Shaping an antibody Fv against an Spx/MgsR family protein

The surface we are covering is a largely helical patch on an Spx/MgsR family RNA polymerase-binding regulatory protein, where acidic side chains mingle with a few basic ones. Our binder is an antibody Fv. Every structure and binding effect here is a computed prediction and may be mistaken.

The target: MSITLYGIHNCDTCRKARRWLDEQGINHGWHDLRKDGLDDAMVNRWLDEIGSDKLINRRGPSWRKLTDKDKDRANEGDAAVFVANPTIIKRPVLNQNGTLRVGFQADDWTTLFKR

The starting Fv: VH: DVQLQESGPSLVKPSQTLSLTCSVTGDSISSDRWSWIRKFPGNRLEYMGYVRESGSAIYNPSLKSRISITRDTSKNQYYLDLNSVTTEDTATYYCANHRQDYWGQGTLVTVSA VL: DIVLTQSPATLSVTPGNSVSLSCRASQSVAFHLHWYQQKSHESPRLLIKFTSESLSGIPSRFSGSGSGTDFTLSINSVETEDFGMYFCQQRNAKPRTFGGGTKLEIK

A model of the two together, with the target as the first chain:
């Protein structure tokens, strides 16, 4: 069983998700998008599996600061926009045995991890 | 489990519009992305495009002027419209989710005068 | 469009023996290469996603490997239900494209 979380270390939702996994006794890997890296291949997988509609965090300042051109590129799934602007990615990204999801909700994760 | 089922005519005349329906059960179509793929005689597969959760669609550029993929979330259905067909559009048409781990059974559409 | 070339076009095998199917891309697709099986009168079935990740319910005798432009689907100890067509697909560049297929048939 392989569980990896992707996010940014000072993201509250990421901290909550990691704490929840620790409290459940679930071992997981942690990948910081800024410290540990982010490339087109990683983002293309997330766009393929999750889609730009779900992957984009549209409520944050990083999204609002993008030009209309860059917003269009992100909506159409141009990985380079995400690599250049990692904080527009909804966090955390969860990889559980090859299945990808975004965000943290304790009730959803209770079902997902069979608790 | 998700199930997909194609429906529509099996014979279409050249220059007409080919219109197909995919009916989805076991999940809401508004929460995922949904694709059309076709298989020509001779085993050549072509990815045609998909509709997103927002309702907008992304198309294979080779078809962009002729293709429309739409949906009706109240019926849990999505649709393919392919305009101005020729005999070269004869194929088995499949609906599938975007991850392509769930497929319909396929429907053969013959384009003939 | 990225062209995927599958070889051989036909592969004859006695059940119990092992085979490897090749897929070569015209340019790098990183790890974004997927494998499908299609038996007569059936829809394609996704076997392997992202080069080497098996779908739930896929027999362990199926495995994938490779990267960039060269990819392999391996079937250890082929069983009679494995005969049919095998397609590779890339999803790294738009549009998604498929290979021409390899027919696996009984020797």
């Amino acid at each position: 069983m392989s569980i990896t979380l992707y996010g940014i270390h000072n993201c509250d939702t990421c901290r909550k998700a990691r704490r929840w996994l620790d409290e459940q006794g679930i071992n997981h890997g942690w990948h910081d998008l800024r410290k540990d890296g982010l490339d087109d291949a990683m983002v293309n997988r997330w766009l393929d599996e999750i889609g730009s509609d779900k992957l984009i965090n549209r409520r944050g300042p990083s999204w609002r600061k993008l030009t209309d051109k860059d917003k269009d590129r992100a909506n159409e799934g141009d990985a380079a926009v995400f690599v250049a602007n990692p904080t527009i990615i909804k966090r955390p990204v969860l990889n559980q045995n090859g299945t990808l999801r975004v965000g943290f909700q304790a009730d959803d994760w209770t079902t997902l991890f069979k608790r | 489990d998700v199930q997909l089922q194609e429906s529509g005519p099996s014979l279409v005349k050249p220059s007409q519009t080919l219109s197909l329906t995919c009916s989805v059960t076991g999940d809401s179509i508004s929460s995922d992305r949904w694709s059309w793929i076709r298989k020509f005689p001779g085993n050549r597969l072509e990815y045609m495009g998909y509709v997103r959760e927002s309702g907008s669609a992304i198309y294979n550029p080779s078809l962009k002027s002729r293709i429309s993929i739409t949906r009706d979330t109240s019926k849990n259905q999505y649709y393919l419209d392919l305009n101005s067909v020729t005999t070269e559009d004869t194929a088995t048409y499949y609906c599938a989710n975007h991850r392509q781990d769930y497929w319909g059974q396929g429907t053969l559409v013959t384009v003939s005068a | 469009d990225i062209v995927l070339t599958q070889s051989p076009a036909t592969l004859s095998v006695t059940p119990g023996n092992s085979v490897s199917l090749s897929c070569r891309a015209s340019q790098s697709v990183a790890f974004h290469l997927h494998w499908y099986q299609q038996k007569s009168h059936e829809s394609p079935r996704l076997l392997i996603k992202f080069t080497s990740e098996s779908l739930s319910g896929i027999p362990s005798r199926f495995s994938g490997s490779g990267s960039g432009t060269d990819f392999t689907l391996s079937i250890n100890s082929v069983e009679t239900e494995d005969f049919g067509m095998y397609f590779c697909q890339q999803r790294n560049a738009k549009p998604r494209t498929f290979g021409g297929g390899t027919k696996l048939e009984i020797k």

Numbering runs sequentially along each chain, without an antibody scheme. At the outset, the light-chain loops lie over target A41, N44, R45, D48 and E49, while the heavy-chain loops reach from target L47 to K54 and across to N75. We compare each design with the parent, meaning the best design so far.

1. We begin with heavy-chain R52T/I58D/R99Y and light-chain R96H. Heavy-chain R52 rests on target D53 and hydrogen-bonds to the N75 backbone, I58 grazes target E76, and R99 bonds to the target E49 backbone. Light-chain R96 forms a salt bridge with target D48. Looking at these substitutions, the predicted verdict is strongly unfavorable. No reliable pose emerges. Stripping arginines from an acidic surface is a plausible cause, though we cannot single one out.

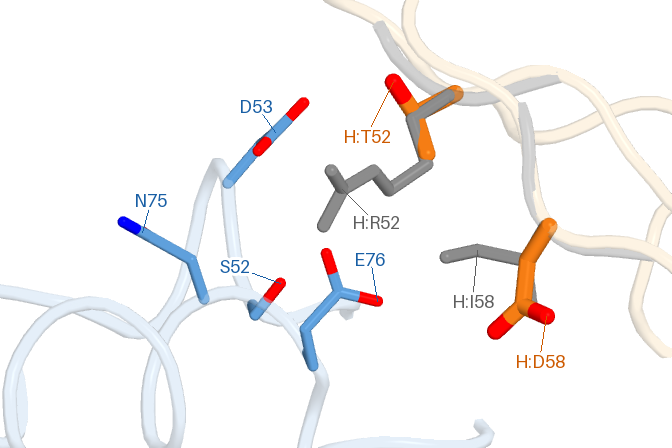
Heavy-chain R52T/I58D, laid onto the parent's pose near target S52, D53, N75 and E76, with old side chains gray, new ones orange and target residues blue. Each close-up shows one of several predicted models, with close polar atoms joined by dashes; the discussion ignores those that don't recur across predictions.

2. Next come heavy-chain R33L/R52K and light-chain F50L/R91L. Heavy-chain R33 hydrogen-bonds to the backbone of target L47, D48 and E49, and R52 meets target D53 and N75. Light-chain F50 lies against target R45 and E49, and R91 pairs with target D48. The predicted outcome, against the parent, is a large loss. The Fv cannot be placed with confidence. Leucine side chains offer neither charge nor hydrogen bonds, which may contribute.

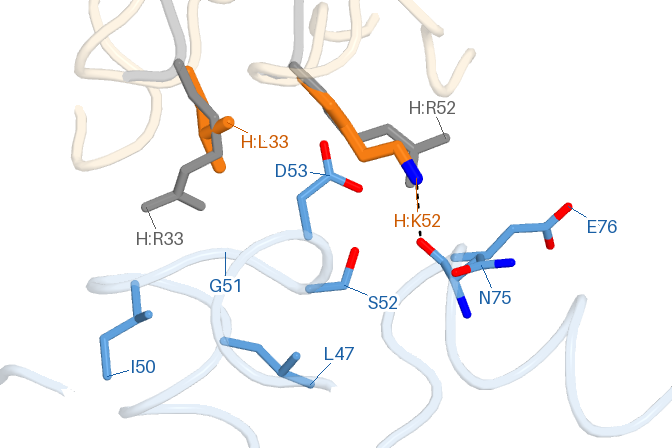
Heavy-chain R52K/R33L, with target L47, I50 through D53, N75 and E76.

3. Now take light-chain H32L/L55M/N92E. H32 bonds to the target A41 backbone and leans on N44 and R45, L55 has no lasting contact, and N92 brushes target N44. With these substitutions, predicted affinity rises sharply, and this becomes the parent. L32 nestles against target A41, N44 and R45, E92 hydrogen-bonds to target N44, and M55 stays out of contact. A nonpolar fit against the helix and a new polar bond could both help.

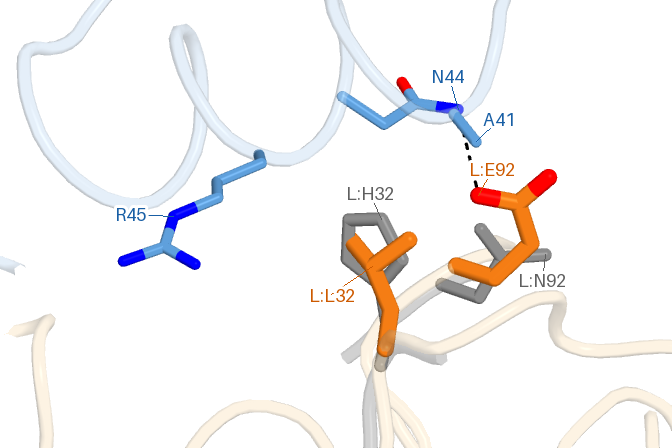
Light-chain H32L/N92E beside target A41, N44 and R45.

4. Here we combine heavy-chain R99F with light-chain F50I/R96E. R99 bonds to the target E49 backbone, F50 covers target R45, D48 and E49, and R96 pairs with target D48. Built into the parent, these substitutions are predicted to loosen binding greatly. There is no trustworthy pose to inspect, but a glutamate facing target D48 would turn attraction into repulsion.

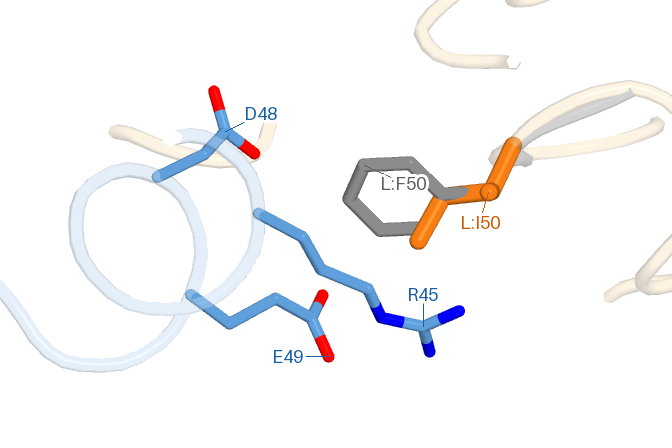
Light-chain F50I, laid onto the parent's pose near target R45, D48 and E49.

5. Heavy-chain R99L, on its own, replaces the arginine that bonds to the target E49 backbone. What it produces is weaker predicted binding. Leucine settles against target E49 without that bond, and some heavy-chain packing on target G51, D53 and E76 slips away. A positive charge probably suits this acidic spot better than a hydrocarbon does.

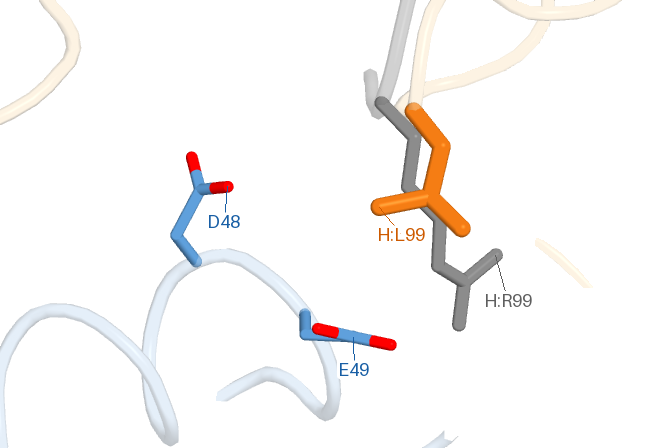
Heavy-chain R99L beside target D48 and E49.

6. We turn to heavy-chain S31A/R99L with light-chain K49A. The S31 backbone bonds to target K54, and R99 to the target E49 backbone. K49, a framework residue, sits near target R45, pairs with E49 and bonds to the G98 backbone. The computed verdict on binding is strongly unfavorable, with no dependable pose. Target E49 loses its positive partners from both chains, which may explain a steeper drop than with R99L alone.

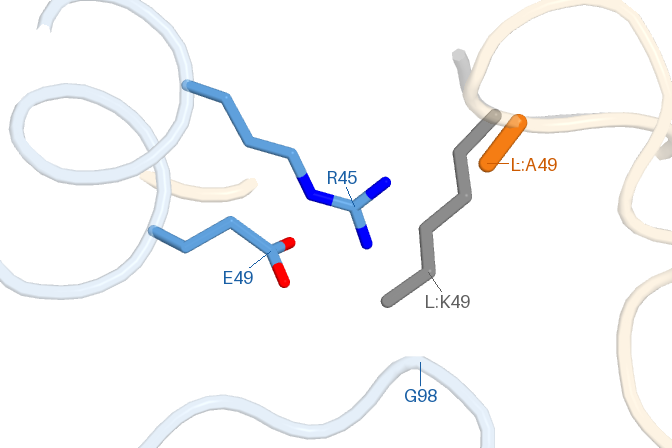
Light-chain K49A, laid onto the parent's pose near target R45, E49 and G98.

7. Heavy-chain E53Y replaces a glutamate that lies against target D53 and K54, sharing a charge with the former and forming a salt bridge with the latter. Relative to the parent, the predicted outcome is a large loss. Tyrosine keeps the packing but gives up the bridge, and heavy-chain S31 and S54 lose hydrogen bonds to target K54 and D53. In this parent, those losses seem to outweigh any relief from repulsion.

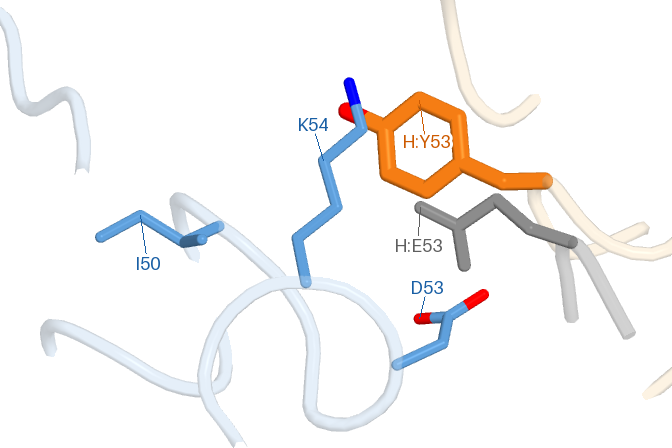
Heavy-chain E53Y among target I50, D53 and K54.

8. Consider heavy-chain R99K with light-chain E92N/A93S/R96S. R99 bonds to the target E49 backbone, E92 bonds to target N44, A93 has no regular partner, and R96 pairs with target D48. Predicted affinity holds about steady, and we keep the parent. K99 rests on target E49, N92 bonds to target N44 through backbone and side chain, and neither serine engages. The R96 bridge looks dispensable here, perhaps because light-chain R91 still serves target D48.

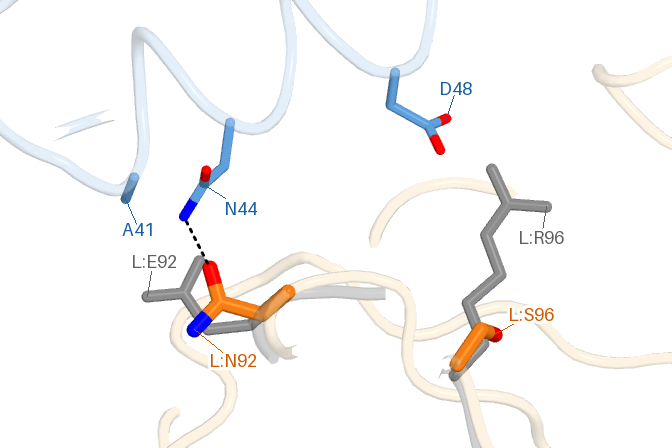
Light-chain E92N/R96S with target A41, N44 and D48.

9. Light-chain K49Y/F50Y/E92N alters the lysine reaching target E49 and G98, the ring over target R45, D48 and E49, and the glutamate bonded to target N44. Together they are predicted to loosen binding. Y49 loses steady contact, Y50 lies on target R45 and bonds to E49, and N92 holds target N44. Heavy-chain R33 also shifts its bonds toward target I50 and D53. The missing lysine contacts are a likely cost, though not an isolated one.

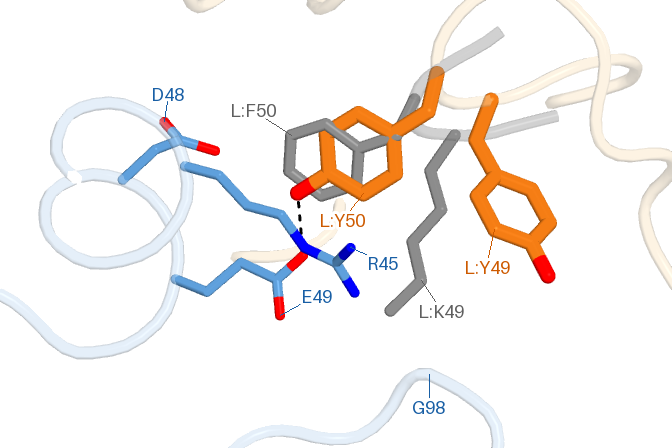
Light-chain F50Y/K49Y near target R45, D48, E49 and G98.

10. This design joins heavy-chain I58V to light-chain L32H/R91Y/R96K. I58 touches target E76, L32 fits against target A41, N44 and R45, and both arginines pair with target D48. What we get is far weaker predicted binding, without a credible pose. Undoing the leucine while changing both partners of target D48 may be too much at once.

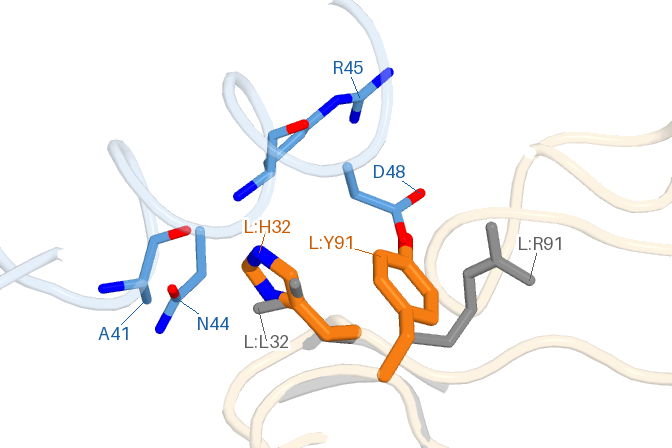
Light-chain L32H/R91Y, laid onto the parent's pose near target A41, N44, R45 and D48.

11. Next are heavy-chain R33Q/E53L and light-chain R91N/E92K. R33 holds the target backbone from L47 to E49, and the other residues engage target K54, D48 and N44, respectively. Looking at this set, the predicted verdict is strongly unfavorable. The pose is left uncertain, and removing salt bridges from both chains offers a possible reason.

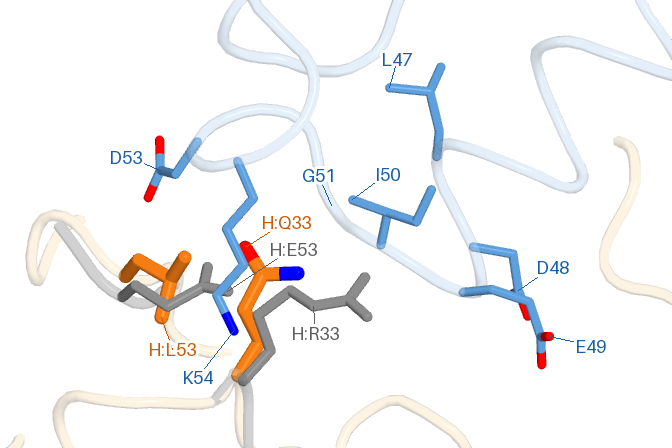
Heavy-chain E53L/R33Q, laid onto the parent's pose near target L47 through G51, D53 and K54.

12. Heavy-chain I58L swaps the isoleucine touching target E76 for its isomer. The predicted binding outcome is a wash, so the parent stays. Leucine makes the same contact, suggesting that exact shape matters little here.

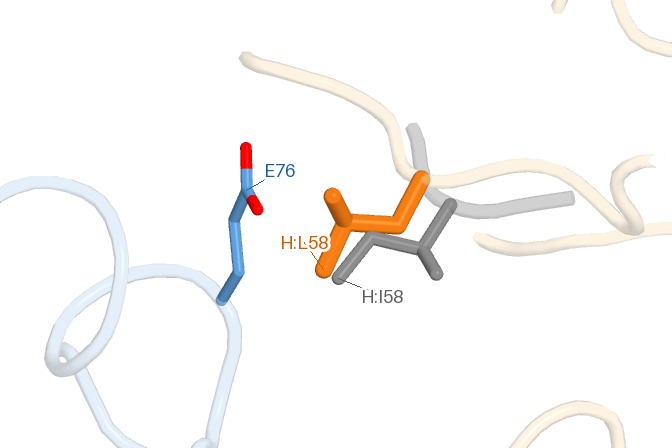
Heavy-chain I58L beside target E76.

13. In the parent, heavy-chain R52 forms a salt bridge with target D53 and bonds to the N75 backbone, while sitting close to target R58. With R52Y, predicted affinity falls steeply. Tyrosine bonds to target S52 and the N75 backbone, but merely leans on D53, and heavy-chain S54 loses its bonds to that aspartate. Neutral contacts apparently cannot replace the charge pair.

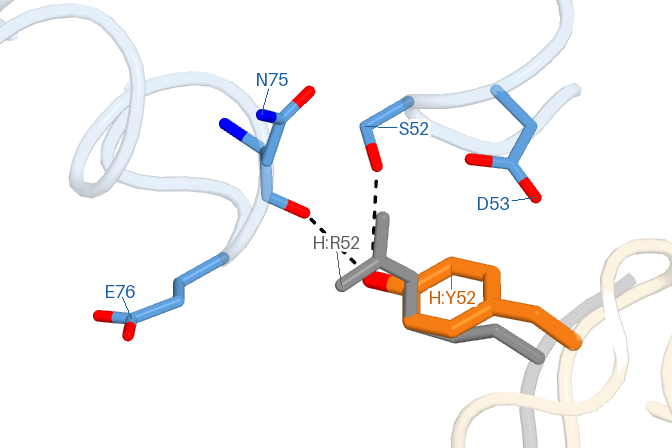
Heavy-chain R52Y with target S52, D53, N75 and E76.

14. Heavy-chain S31D changes a residue whose backbone bonds to target K54. Built into the parent, it is predicted to leave binding much as it is, and is not carried forward. Aspartate keeps that bond and forms no salt bridge, as we might expect where the main chain does the work.

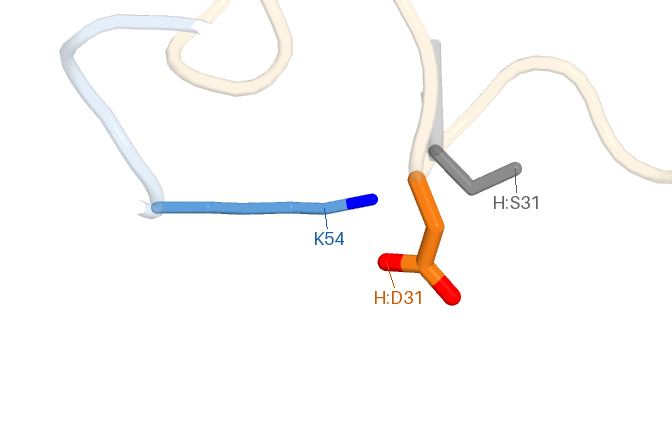
Heavy-chain S31D beside target K54.

15. Heavy-chain E53T revisits the glutamate that lies on target D53 and pairs with K54. What it produces is much weaker predicted binding. Threonine hydrogen-bonds to target D53 but no longer reaches K54, and packing elsewhere on target D48, G51 and E76 is lost. As with tyrosine, this parent seems to miss the salt bridge.

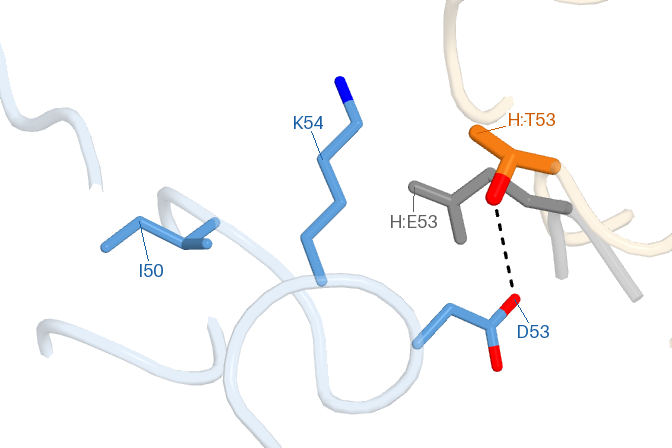
Heavy-chain E53T among target I50, D53 and K54.

16. Light-chain E92Q turns the acid bonded to target N44 into an amide. The predicted verdict is favorable, and this is our new parent. Glutamine bonds to target N44 through both backbone and side chain, and packing on target D48 and E49 increases, although heavy-chain R52 lets go of the target N75 backbone. Shedding a negative charge near an acidic surface may help. Asparagine makes similar bonds without a gain in designs 8 and 9, but other substitutions accompany it there.

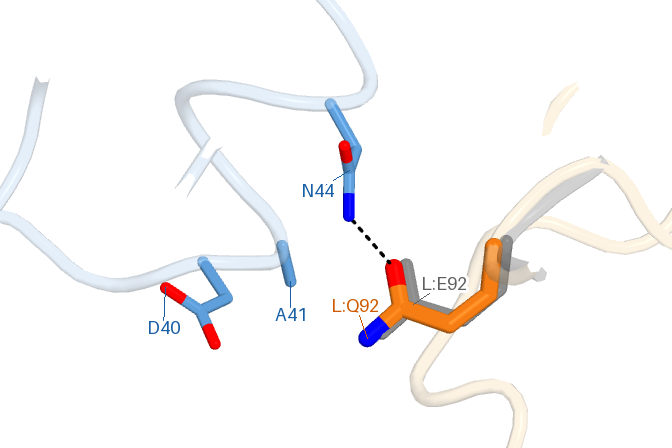
Light-chain E92Q near target D40, A41 and N44.

17. Now we try heavy-chain R33F/S54Y/I58V. R33 bonds to the target backbone from L47 to E49 and touches G51, S54 bonds to target D53, and I58 meets target E76. Against the parent, the predicted outcome is roughly even, so we do not adopt it. F33 covers target G51 and D53, Y54 leans on target D53 while keeping its backbone bond, and V58 still meets target E76. Aromatic packing, plus a new bond from heavy-chain H98 to the target L47 backbone, may offset the lost hydrogen bonds.

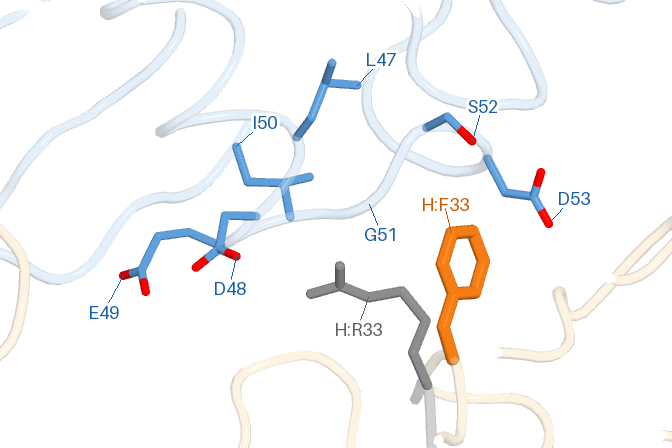
Heavy-chain R33F along target L47 through D53.

18. Here we combine heavy-chain E53Y/S56K/I58P with light-chain F50Y. E53 engages target D53 and K54, S56 has no stable contact, I58 touches target E76, and F50 covers target R45, D48 and E49. Predicted affinity rises, and this becomes the parent. Y53 lies on target D53 and K54, K56 skims target E76, and P58 makes no steady contact. Y50 rests on target R45 and bonds to D48, while heavy-chain R52 adds bonds to target S52 and the N75 backbone. Since E53Y alone does badly in an earlier parent, context seems decisive, and the contacts do not reveal which substitution deserves credit.

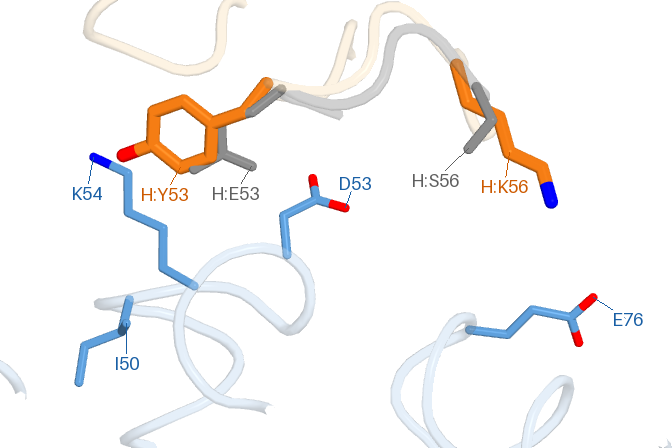
Heavy-chain E53Y/S56K with target I50, D53, K54 and E76.

Design 18 is the best overall, with a confidently modelled interface and far stronger predicted binding than the start. It carries heavy-chain E53Y/S56K/I58P and light-chain H32L/F50Y/L55M/N92Q.

The final Fv: VH: DVQLQESGPSLVKPSQTLSLTCSVTGDSISSDRWSWIRKFPGNRLEYMGYVRYSGKAPYNPSLKSRISITRDTSKNQYYLDLNSVTTEDTATYYCANHRQDYWGQGTLVTVSA VL: DIVLTQSPATLSVTPGNSVSLSCRASQSVAFLLHWYQQKSHESPRLLIKYTSESMSGIPSRFSGSGSGTDFTLSINSVETEDFGMYFCQQRQAKPRTFGGGTKLEIK

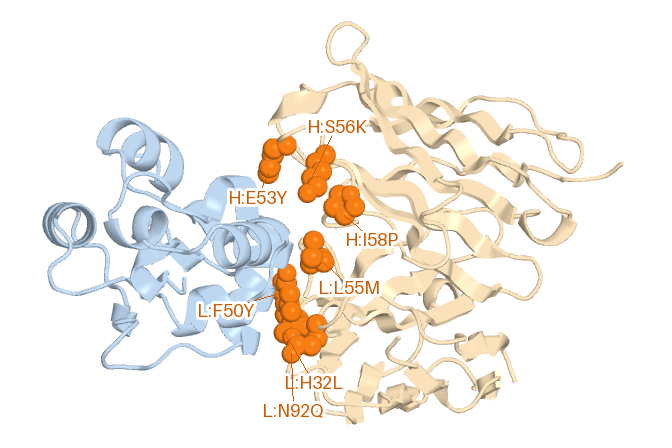
The whole final complex, with the target pale blue, the binder pale orange and side chains that differ from the start as orange spheres.

So what does this target want? The predictions favor positive partners for its acids: heavy-chain R52 for target D53, light-chain R91 for target D48, and light-chain K49 with a basic residue at heavy-chain 99 for target E49. The clearest evidence is at heavy-chain 52 and 99, where single substitutions test the point. Light-chain R96 and heavy-chain R33 also grip this stretch, but each can be replaced in the right company.

Along the helix bearing target A41, N44 and R45, the predictions favor nonpolar packing from light-chain F31 and L32, an aromatic ring at light-chain 50, and glutamine at light-chain 92. Heavy-chain 31 and 58 tolerate the modest changes tried singly. What they caution against is removing several charge pairs at once, or giving up the bridge from heavy-chain E53 to target K54 without other changes to accompany it.